User: Which surface of the target does this antibody Fv cover? The target is a UPAR/Ly6 domain-containing protein from Caenorhabditis, or possibly one domain of it.

Target: MHLQNSILLAVSLLPLAESLQCYGFSKYEYEGRVQDTGKSQIMCPGSYCMTISEEGSDFTVYNGTCPDPSASITNCENNGVGCQKEKISGVYVKVCCCNTELCNSSTFTPLHVFSFFISLILYY

Starting design: VH: QVQLVQSGAEVKKPGSSVKVSCKASGGTFTDYAMHWVRQAPGQGLEWIGRIDPDNGGTNYNQKFKGRATITADKSTSTAYMELSSLRSEDTAVYYCARRRTVTFGPFDYWGQGTLVTVSS VL: QIQLTQSPSSLSASVGDRVTITCSASSSVYGLYWYQQKPGKAPKAWIYYASILASGVPSRFSGSGSGTDYTLTISSLQPEDFATYYCQQSNYYSSTFGGGTKVEIK

Modelled complex:
């Protein structure tokens, strides 16, 4: 009985690995050409999902991915929920962290396509 | 279109140096770090180092520190990798590579490779 | 410096086989990428951030993993998939490649 109780307690007390379901995606634009992976669901270690965007002089990119503790701006565990900007090599990098399941999905759609249609509508 | 075009193949003697060039076109040269990767015949990829062409900052794989020198010339949009004190085990294809982004991601763009052969 | 160990170093497989390649890191990584390389050609970025397929990569490819242990899987091997696959860890300053896994026709 004690061994079975210990086993049940060990199973019920075993910590679940800290992880969070997040969206993985990459939208990249260069010279009007878009590469879009679409959204997938990925499991990230820890308690956060992340988006990272860069606007270079000849490209834009918007990624959904896991936090990356190797750089301070991508370390969501240290930075908490919210967005930060950092200038790296002449480019602004914006990183946003959130801490609920699949939270790194906005109502974000391919902006290049919808921006074009919205612009056409607004002319009328 | 982003293109990375490297200098031609070289045959070198042990103890000499080689300098491989990589000319970039498409995109803003100074925004993107240029990386150098080599591959010996039948072997895997080995990262040598990188340069930030905006400020000239470099980082090297410890294995090559002291023998590899990576430089860049903004005026020609060209990066260079020089490897000194060549040995037979330095025979490899040398690639320049960069990301399509500035900070994070894989190397999306690669040069065609430069075969360097070191033989007596 | 982070070391990446790929397994196996080579394998022989038939068209239609399920193939699994592993990459183990010496410490936790998050920027883990996969490349496909065919003989005489430069590597191609194949999988971003462990699990996000590059544009144009067939859905028979998948990637997974976190922390130190990562896999690339081909669910039903096709003739064009015979290549060498490399994992890579990369941050802003430095990069490390795994030793490669050569997938050969049986």
């Amino acid at each position: 009985m004690h061994l079975q109780n210990s086993i049940l307690l060990a199973v019920s007390l075993l910590p679940l690995a800290e992880s969070l379901q997040c969206y993985g995606f990459s939208k990249y634009e260069y010279e009007g050409r878009v590469q879009d992976t679409g959204k997938s669901q990925i499991m990230c270690p820890g308690s956060y999902c992340m988006t990272i965007s860069e606007e270079g002089s000849d490209f834009t990119v918007y990624n959904g991915t896991c936090p990356d503790p190797s750089a301070s701006i991508t370390n969501c565990e240290n930075n908490g929920v919210g967005c930060q900007k950092e200038k790296i090599s002449g480019v602004y990098v914006k990183v946003c962290c959130c801490n609920t399941e699949l939270c790194n999905s906005s109502t974000f759609t391919p902006l290049h396509v919808f921006s074009f249609f919205i612009s056409l509508i607004l002319y009328y | 279109q982003v293109q990375l075009v490297q200098s031609g193949a070289e045959v070198k003697k042990p103890g000499s140096s080689v300098k491989v060039s990589c000319k970039a076109s498409g995109g803003t040269f100074t925004d993107y770090a240029m990386h150098w990767v080599r591959q010996a015949p039948g072997q895997g990829l080995e990262w040598i180092g990188r340069i930030d062409p905006d400020n000239g900052g470099t980082n090297y794989n410890q294995k090559f520190k002291g023998r590899a020198t990576i430089t860049a010339d903004k005026s020609t949009s060209t990066a260079y990798m020089e490897l000194s004190s060549l040995r037979s085990e330095d025979t490899a294809v040398y690639y320049c590579a960069r990301r399509r982004t500035v900070t994070f991601g894989p190397f999306d763009y690669w040069g065609q490779g430069t075969l360097v052969t070191v033989s007596s | 410096q982070i070391q990446l160990t790929q397994s196996p170093s080579s394998l022989s497989a038939s068209v239609g086989d399920r193939v699994t390649i592993t990459c183990s890191a010496s410490s936790s990584v998050y920027g883990l990428y996969w490349y496909q390389q065919k003989p005489g050609k430069a590597p191609k970025a194949w999988i971003y951030y462990a699990s996000i397929l590059a544009s144009g990569v067939p859905s028979r490819f998948s990637g997974s993993g976190s922390g130190t242990d990562y896999t690339l899987t081909i669910s039903s091997l096709q003739p064009e998939d015979f290549a060498t696959y490399y994992c890579q860890q990369s941050n802003y300053y430095s990069s490390t490649f795994g030793g490669g896994t050569k997938v050969e026709i049986k």

Expert: It covers a face of beta strands and their adjoining loops, where aromatic and aliphatic side chains lie among polar and acidic ones. All structures and binding outcomes here are computed, and none is measured. Numbering runs sequentially along each chain, without an antibody scheme, and residues marked heavy or light are the binder's.

User: What happens with heavy Thr30Ser and light Ser55Arg?

Expert: The variant ranks worse, so the starting sequence remains the working design. Heavy position 30, in CDR-H1, loses a faint contact with target Ser89. In CDR-L2, light Ser55 only grazes target Gln35, while arginine forms a salt bridge with target Glu31 but nears the like charge of Arg33. The binder shifts, and heavy Thr28 loses hydrogen bonds to target Ser57 and Asp58. These costs may outweigh the salt bridge, though neither swap is isolated.

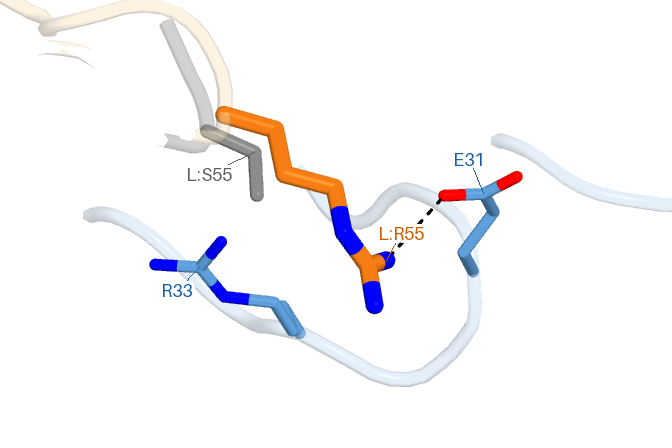
Light Ser55Arg near target Glu31 and Arg33, with the old binder laid onto the new pose, the old side chain gray, the new one orange and target residues blue. Only one of the repeated predictions is pictured each time, with dashes for its possible hydrogen bonds; only those that persist from model to model count as bonds in the text.

User: What about heavy Arg100Lys, in CDR-H3?

Expert: Its predicted effect is negative, and it is dropped. Lysine keeps arginine's contacts with target Tyr28 and Gln35 but loses the hydrogen bond to target Ser26. The charge is the same, so the difference may lie in the shape and bonding pattern of the side chain.

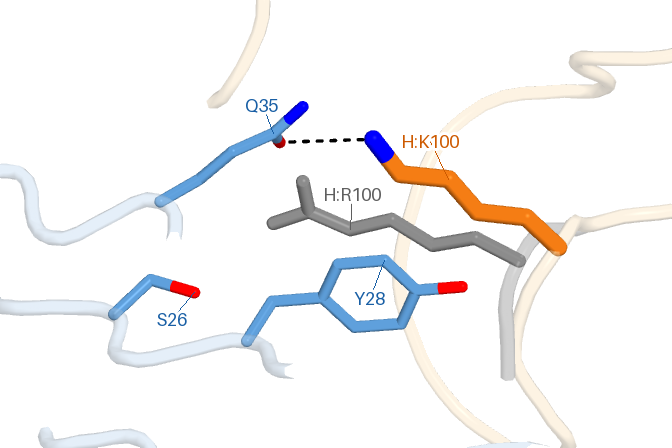
Heavy Arg100Lys with target Ser26, Tyr28 and Gln35.

User: And heavy Thr103Pro, in the same loop?

Expert: It ranks about the same, so threonine stays. Threonine hydrogen-bonds to target Glu54 through both backbone and side chain and rests against Ile88. Proline, which can donate no hydrogen bond, meets target Phe59 and Val91 in a shifted pose. New packing, including heavy Val102 against target Tyr28, may offset the lost bonds.

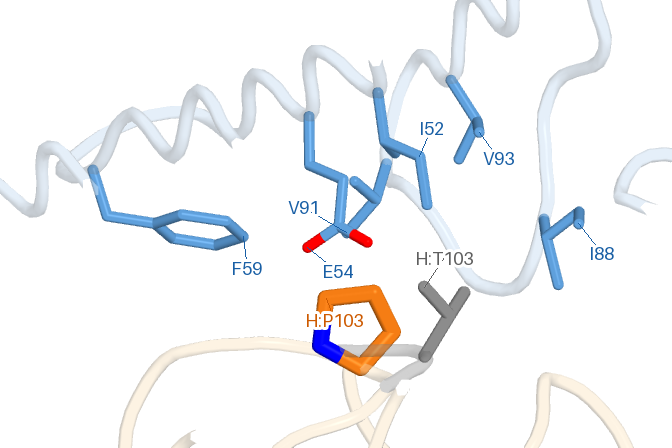
Heavy Thr103Pro with target Glu54, Phe59, Ile88 and Val91.

User: How do heavy Asp54Glu and Asn55Ser fare together?

Expert: The predicted effect is neutral, and neither is kept. Both original CDR-H2 residues lack a lasting target contact. The longer glutamate just reaches target Ser89 and serine gains nothing, so the interface hardly changes.

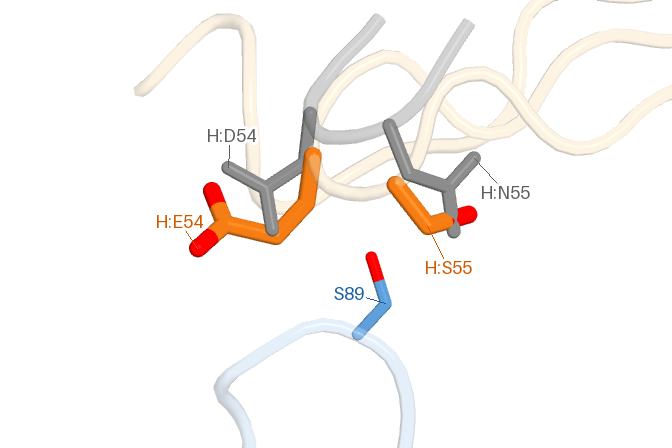
Heavy Asp54Glu and Asn55Ser with target Ser89.

User: What about heavy Asp31Tyr, Asp54Lys and Arg100Asn?

Expert: This variant ranks better and becomes the working design. In CDR-H1, heavy Asp31 hydrogen-bonds to target Ser57 and Ser89 but sits near another negative charge, target Asp58. Tyrosine removes that pairing, bonds to Ser57 at both backbone and side chain, and lays its ring against target Gly56, Phe59, Gly90 and Val91. Heavy Lys54 now contacts target Ser89, while heavy Asn100 stays against target Tyr28 without arginine's hydrogen bonds. Trading repulsion for aromatic packing is a plausible reason, but the credit belongs to the three swaps together.

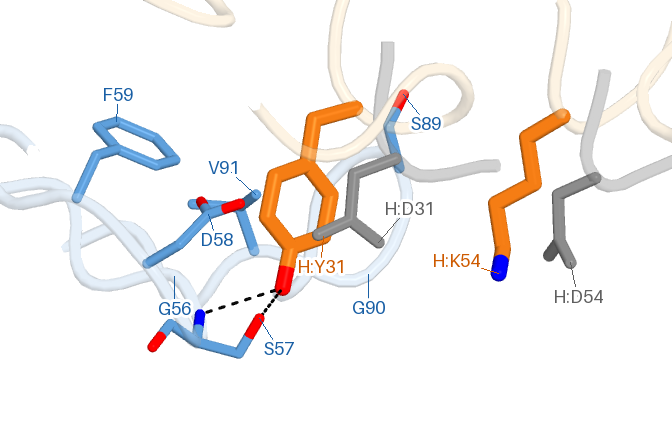
Heavy Asp31Tyr and Asp54Lys with target Ser57, Asp58, Phe59, Ser89 and Val91.

User: What does light Ile52Ser do, in CDR-L2?

Expert: The predicted effect is positive, and the swap joins the working design. Isoleucine lies against target Gly24, Phe25, Thr37 and Ile42. Serine keeps the Thr37 contact and hydrogen-bonds to target Ser40 and the Gly24 backbone. Nearby, light Tyr48 gains packing with target Ser26 and Thr37, and light Tyr49 with target Asn63. A small hydroxyl side chain seems to satisfy this patch's polar groups while letting its neighbors settle closer.

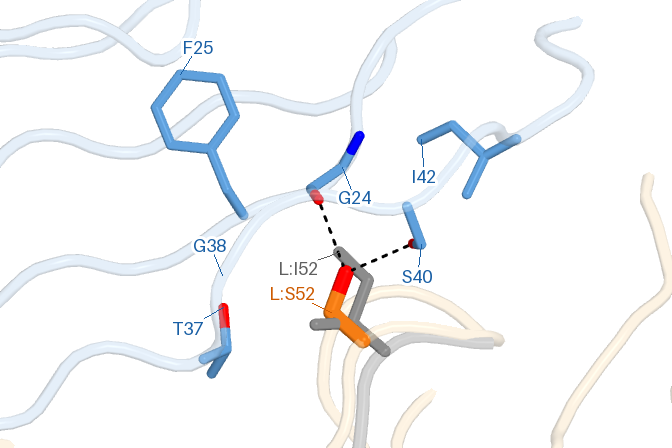
Light Ile52Ser with target Gly24, Phe25, Thr37, Ser40 and Ile42.

User: And light Tyr30Phe, in CDR-L1?

Expert: The ranking is essentially unchanged, and tyrosine stays. Either ring covers target Pro45, Asp68 and Pro69, which suggests the hydroxyl adds little here.

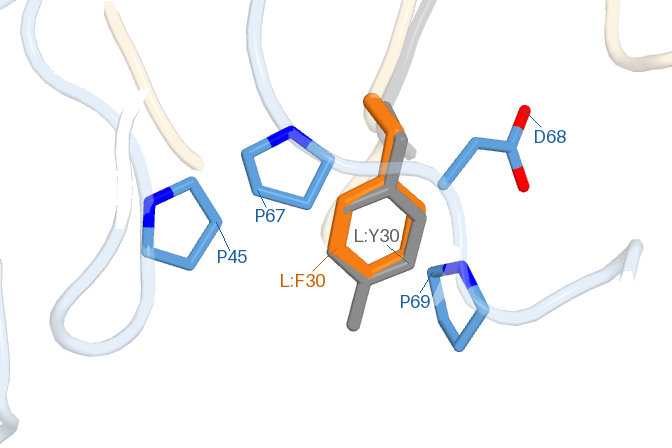
Light Tyr30Phe with target Pro45, Pro67, Asp68 and Pro69.

User: How about heavy Gly26Tyr, Thr28Ala and Lys54Arg?

Expert: Together they rank worse and are discarded. Heavy Tyr26 only brushes target Tyr30, as glycine does, and heavy Arg54 meets target Ser89, as lysine does. Heavy Ala28 loses threonine's hydrogen bonds to target Asp58, and neighboring heavy Gly27 loses its backbone bond to target Tyr30. Loosening this stretch of CDR-H1 is a likely cause, though no single swap can be blamed.

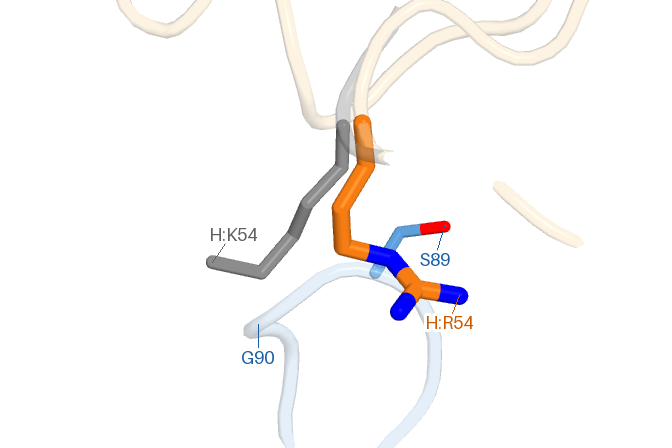
Heavy Lys54Arg with target Ser89 and Gly90.

User: What happens with heavy Thr103Tyr?

Expert: It has a negative predicted effect, so the working design stands. Tyrosine retains the backbone bond to target Glu54 and the contact with Val93, and it adds packing with target Ile52 and Ile73 and a hydrogen bond to Glu86. It loses the side-chain bond to Glu54, but so does proline, with no net penalty in the starting design. The ring's bulk may be awkward here; the contacts alone don't explain the result.

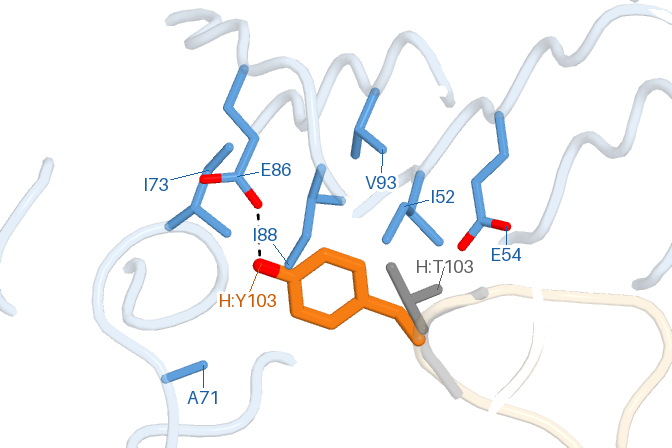
Heavy Thr103Tyr with target Ile52, Glu54, Ile73, Glu86 and Val93.

User: And heavy Thr103Gln and Tyr109Val with light Tyr49Phe?

Expert: That variant ranks far worse and is set aside. It has no reliable predicted placement, so its contacts are unknown. In the working design, heavy Thr103 bonds to target Glu54, heavy Tyr109 in CDR-H3 skims target Tyr28 and Gln35, and light Tyr49 in CDR-L2 lies against target Phe25, Asn63 and Thr65 while bonding to Asn63. All three swaps remove a hydroxyl, but their effects cannot be separated.

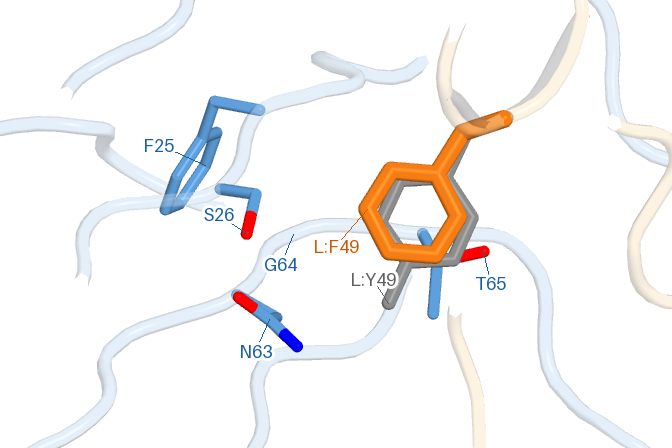
Light Tyr49Phe with target Phe25, Asn63 and Thr65, the variant laid onto the earlier design's pose.

User: What does heavy Gly27Asn do alone?

Expert: The predicted effect is strongly negative, and glycine stays. Its backbone hydrogen-bonds to target Tyr30, whereas the variant yields no trustworthy pose to inspect. Glycine allows tight spacing and unusual backbone angles, and CDR-H1 may need one or both here.

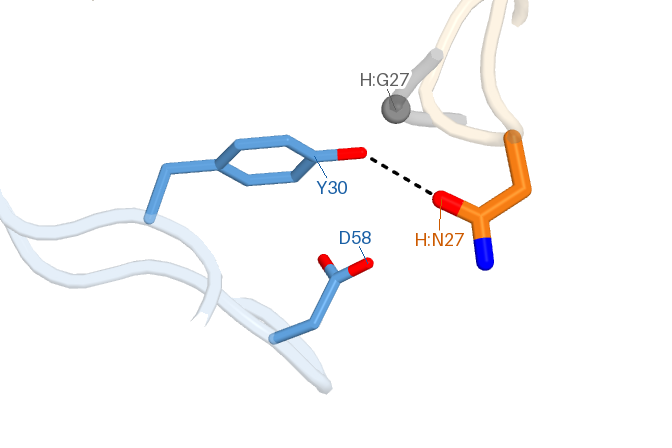
Heavy Gly27Asn with target Tyr30 and Asp58.

User: How about heavy Tyr31Asp and Val102Ile with light Ser52Ile?

Expert: This combination ranks far worse and is not kept. Its placement is too uncertain to give contacts. Two swaps restore starting residues, removing the ring that meets target Phe59 and the hydroxyl that bonds to target Gly24 and Ser40. The third enlarges heavy Val102, which fits against target Glu54, Ile88 and Val91. The reversals probably contribute, so heavy Ile102 cannot be judged separately.

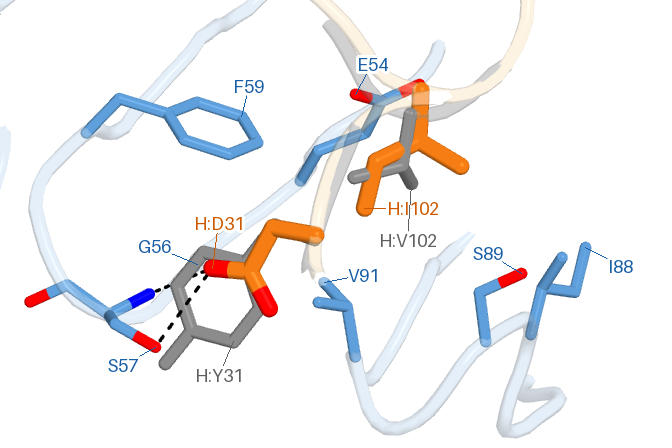
Heavy Tyr31Asp and Val102Ile with target Glu54, Ser57, Phe59, Ile88 and Val91.

User: What about heavy Gly27Lys with light Tyr49Leu?

Expert: The pair ranks far worse, leaving the working design as it is. Heavy Lys27 loses the backbone bond to target Tyr30 and scarcely reaches Asp58, while heavy Thr28 loses its bonds to that aspartate. Light Leu49 touches target Gly24 and Thr65 but gives up tyrosine's contacts with Phe25 and Asn63. The result fits a need for glycine at heavy position 27, although either swap could contribute.

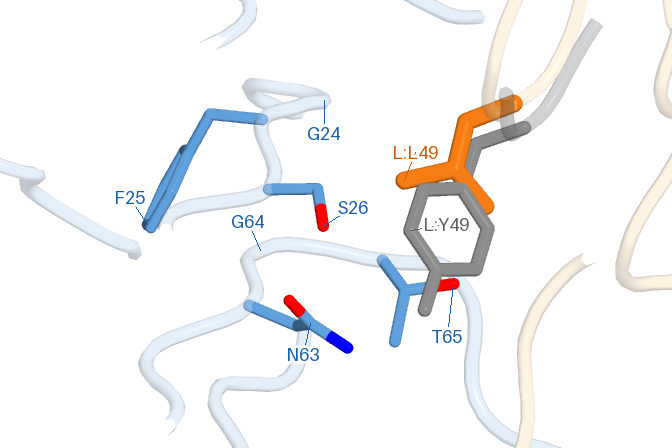
Light Tyr49Leu with target Gly24, Phe25, Asn63 and Thr65.

User: And heavy Tyr32Phe with light Leu53Asn?

Expert: The predicted effect is positive, and both enter the working design. Heavy position 32, in CDR-H1, rests against target Phe59 with either ring. Light position 53, in CDR-L2, only grazes target Thr37 before and after. These contacts neither explain the gain nor show which swap supplies it.

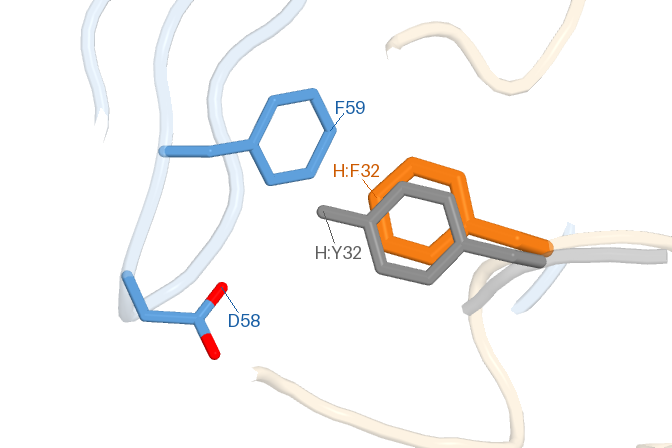
Heavy Tyr32Phe with target Asp58 and Phe59.

User: Which design is best overall?

Expert: The working design now carries heavy Asp31Tyr, Tyr32Phe, Asp54Lys and Arg100Asn, plus light Ile52Ser and Leu53Asn, and it is the best. It ranks far better than the start, and its interface is predicted with confidence.

Final design: VH: QVQLVQSGAEVKKPGSSVKVSCKASGGTFTYFAMHWVRQAPGQGLEWIGRIDPKNGGTNYNQKFKGRATITADKSTSTAYMELSSLRSEDTAVYYCARRNTVTFGPFDYWGQGTLVTVSS VL: QIQLTQSPSSLSASVGDRVTITCSASSSVYGLYWYQQKPGKAPKAWIYYASSNASGVPSRFSGSGSGTDYTLTISSLQPEDFATYYCQQSNYYSSTFGGGTKVEIK

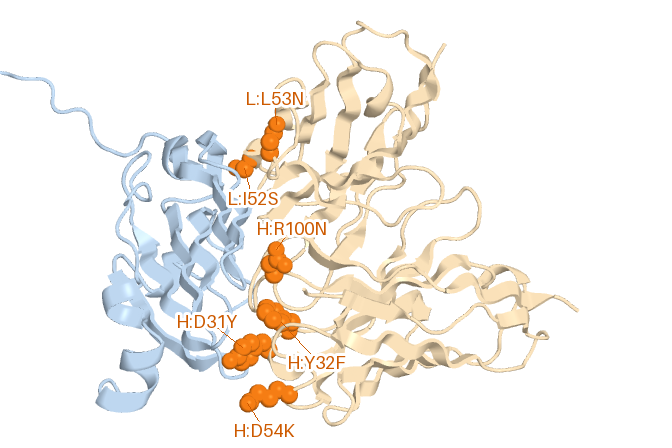
The whole final complex, with the target pale blue, the binder pale orange and side chains that differ from the start as orange spheres.

User: So what does this target want from a binder?

Expert: In CDR-H1, the predictions favor heavy Gly27 and Thr28 for hydrogen bonds to target Tyr30 and Asp58, then aromatic rings at heavy positions 31 and 32 against target Phe59. Of these, only the glycine is tested alone. In CDR-H3, compact heavy Val102 and Thr103 bond to target Glu54, while heavy Phe104 covers target Ile52, Asp68 and Thr74.

On the light chain, they favor a small hydrogen-bonding residue at position 52, facing target Gly24 and Ser40, which is the one gain traced to a single swap. Light Tyr49 supplies both a ring and a bond to target Asn63, and light position 30 accepts tyrosine or phenylalanine against the target's prolines.

The predictions argue against replacing heavy Gly27 or putting tyrosine at heavy position 103, and they prefer arginine to lysine at heavy position 100, where the best design has asparagine. More tentatively, they disfavor an acid beside target Asp58, a positive charge beside target Arg33, and removing the hydroxyls of heavy Thr28 or light Tyr49.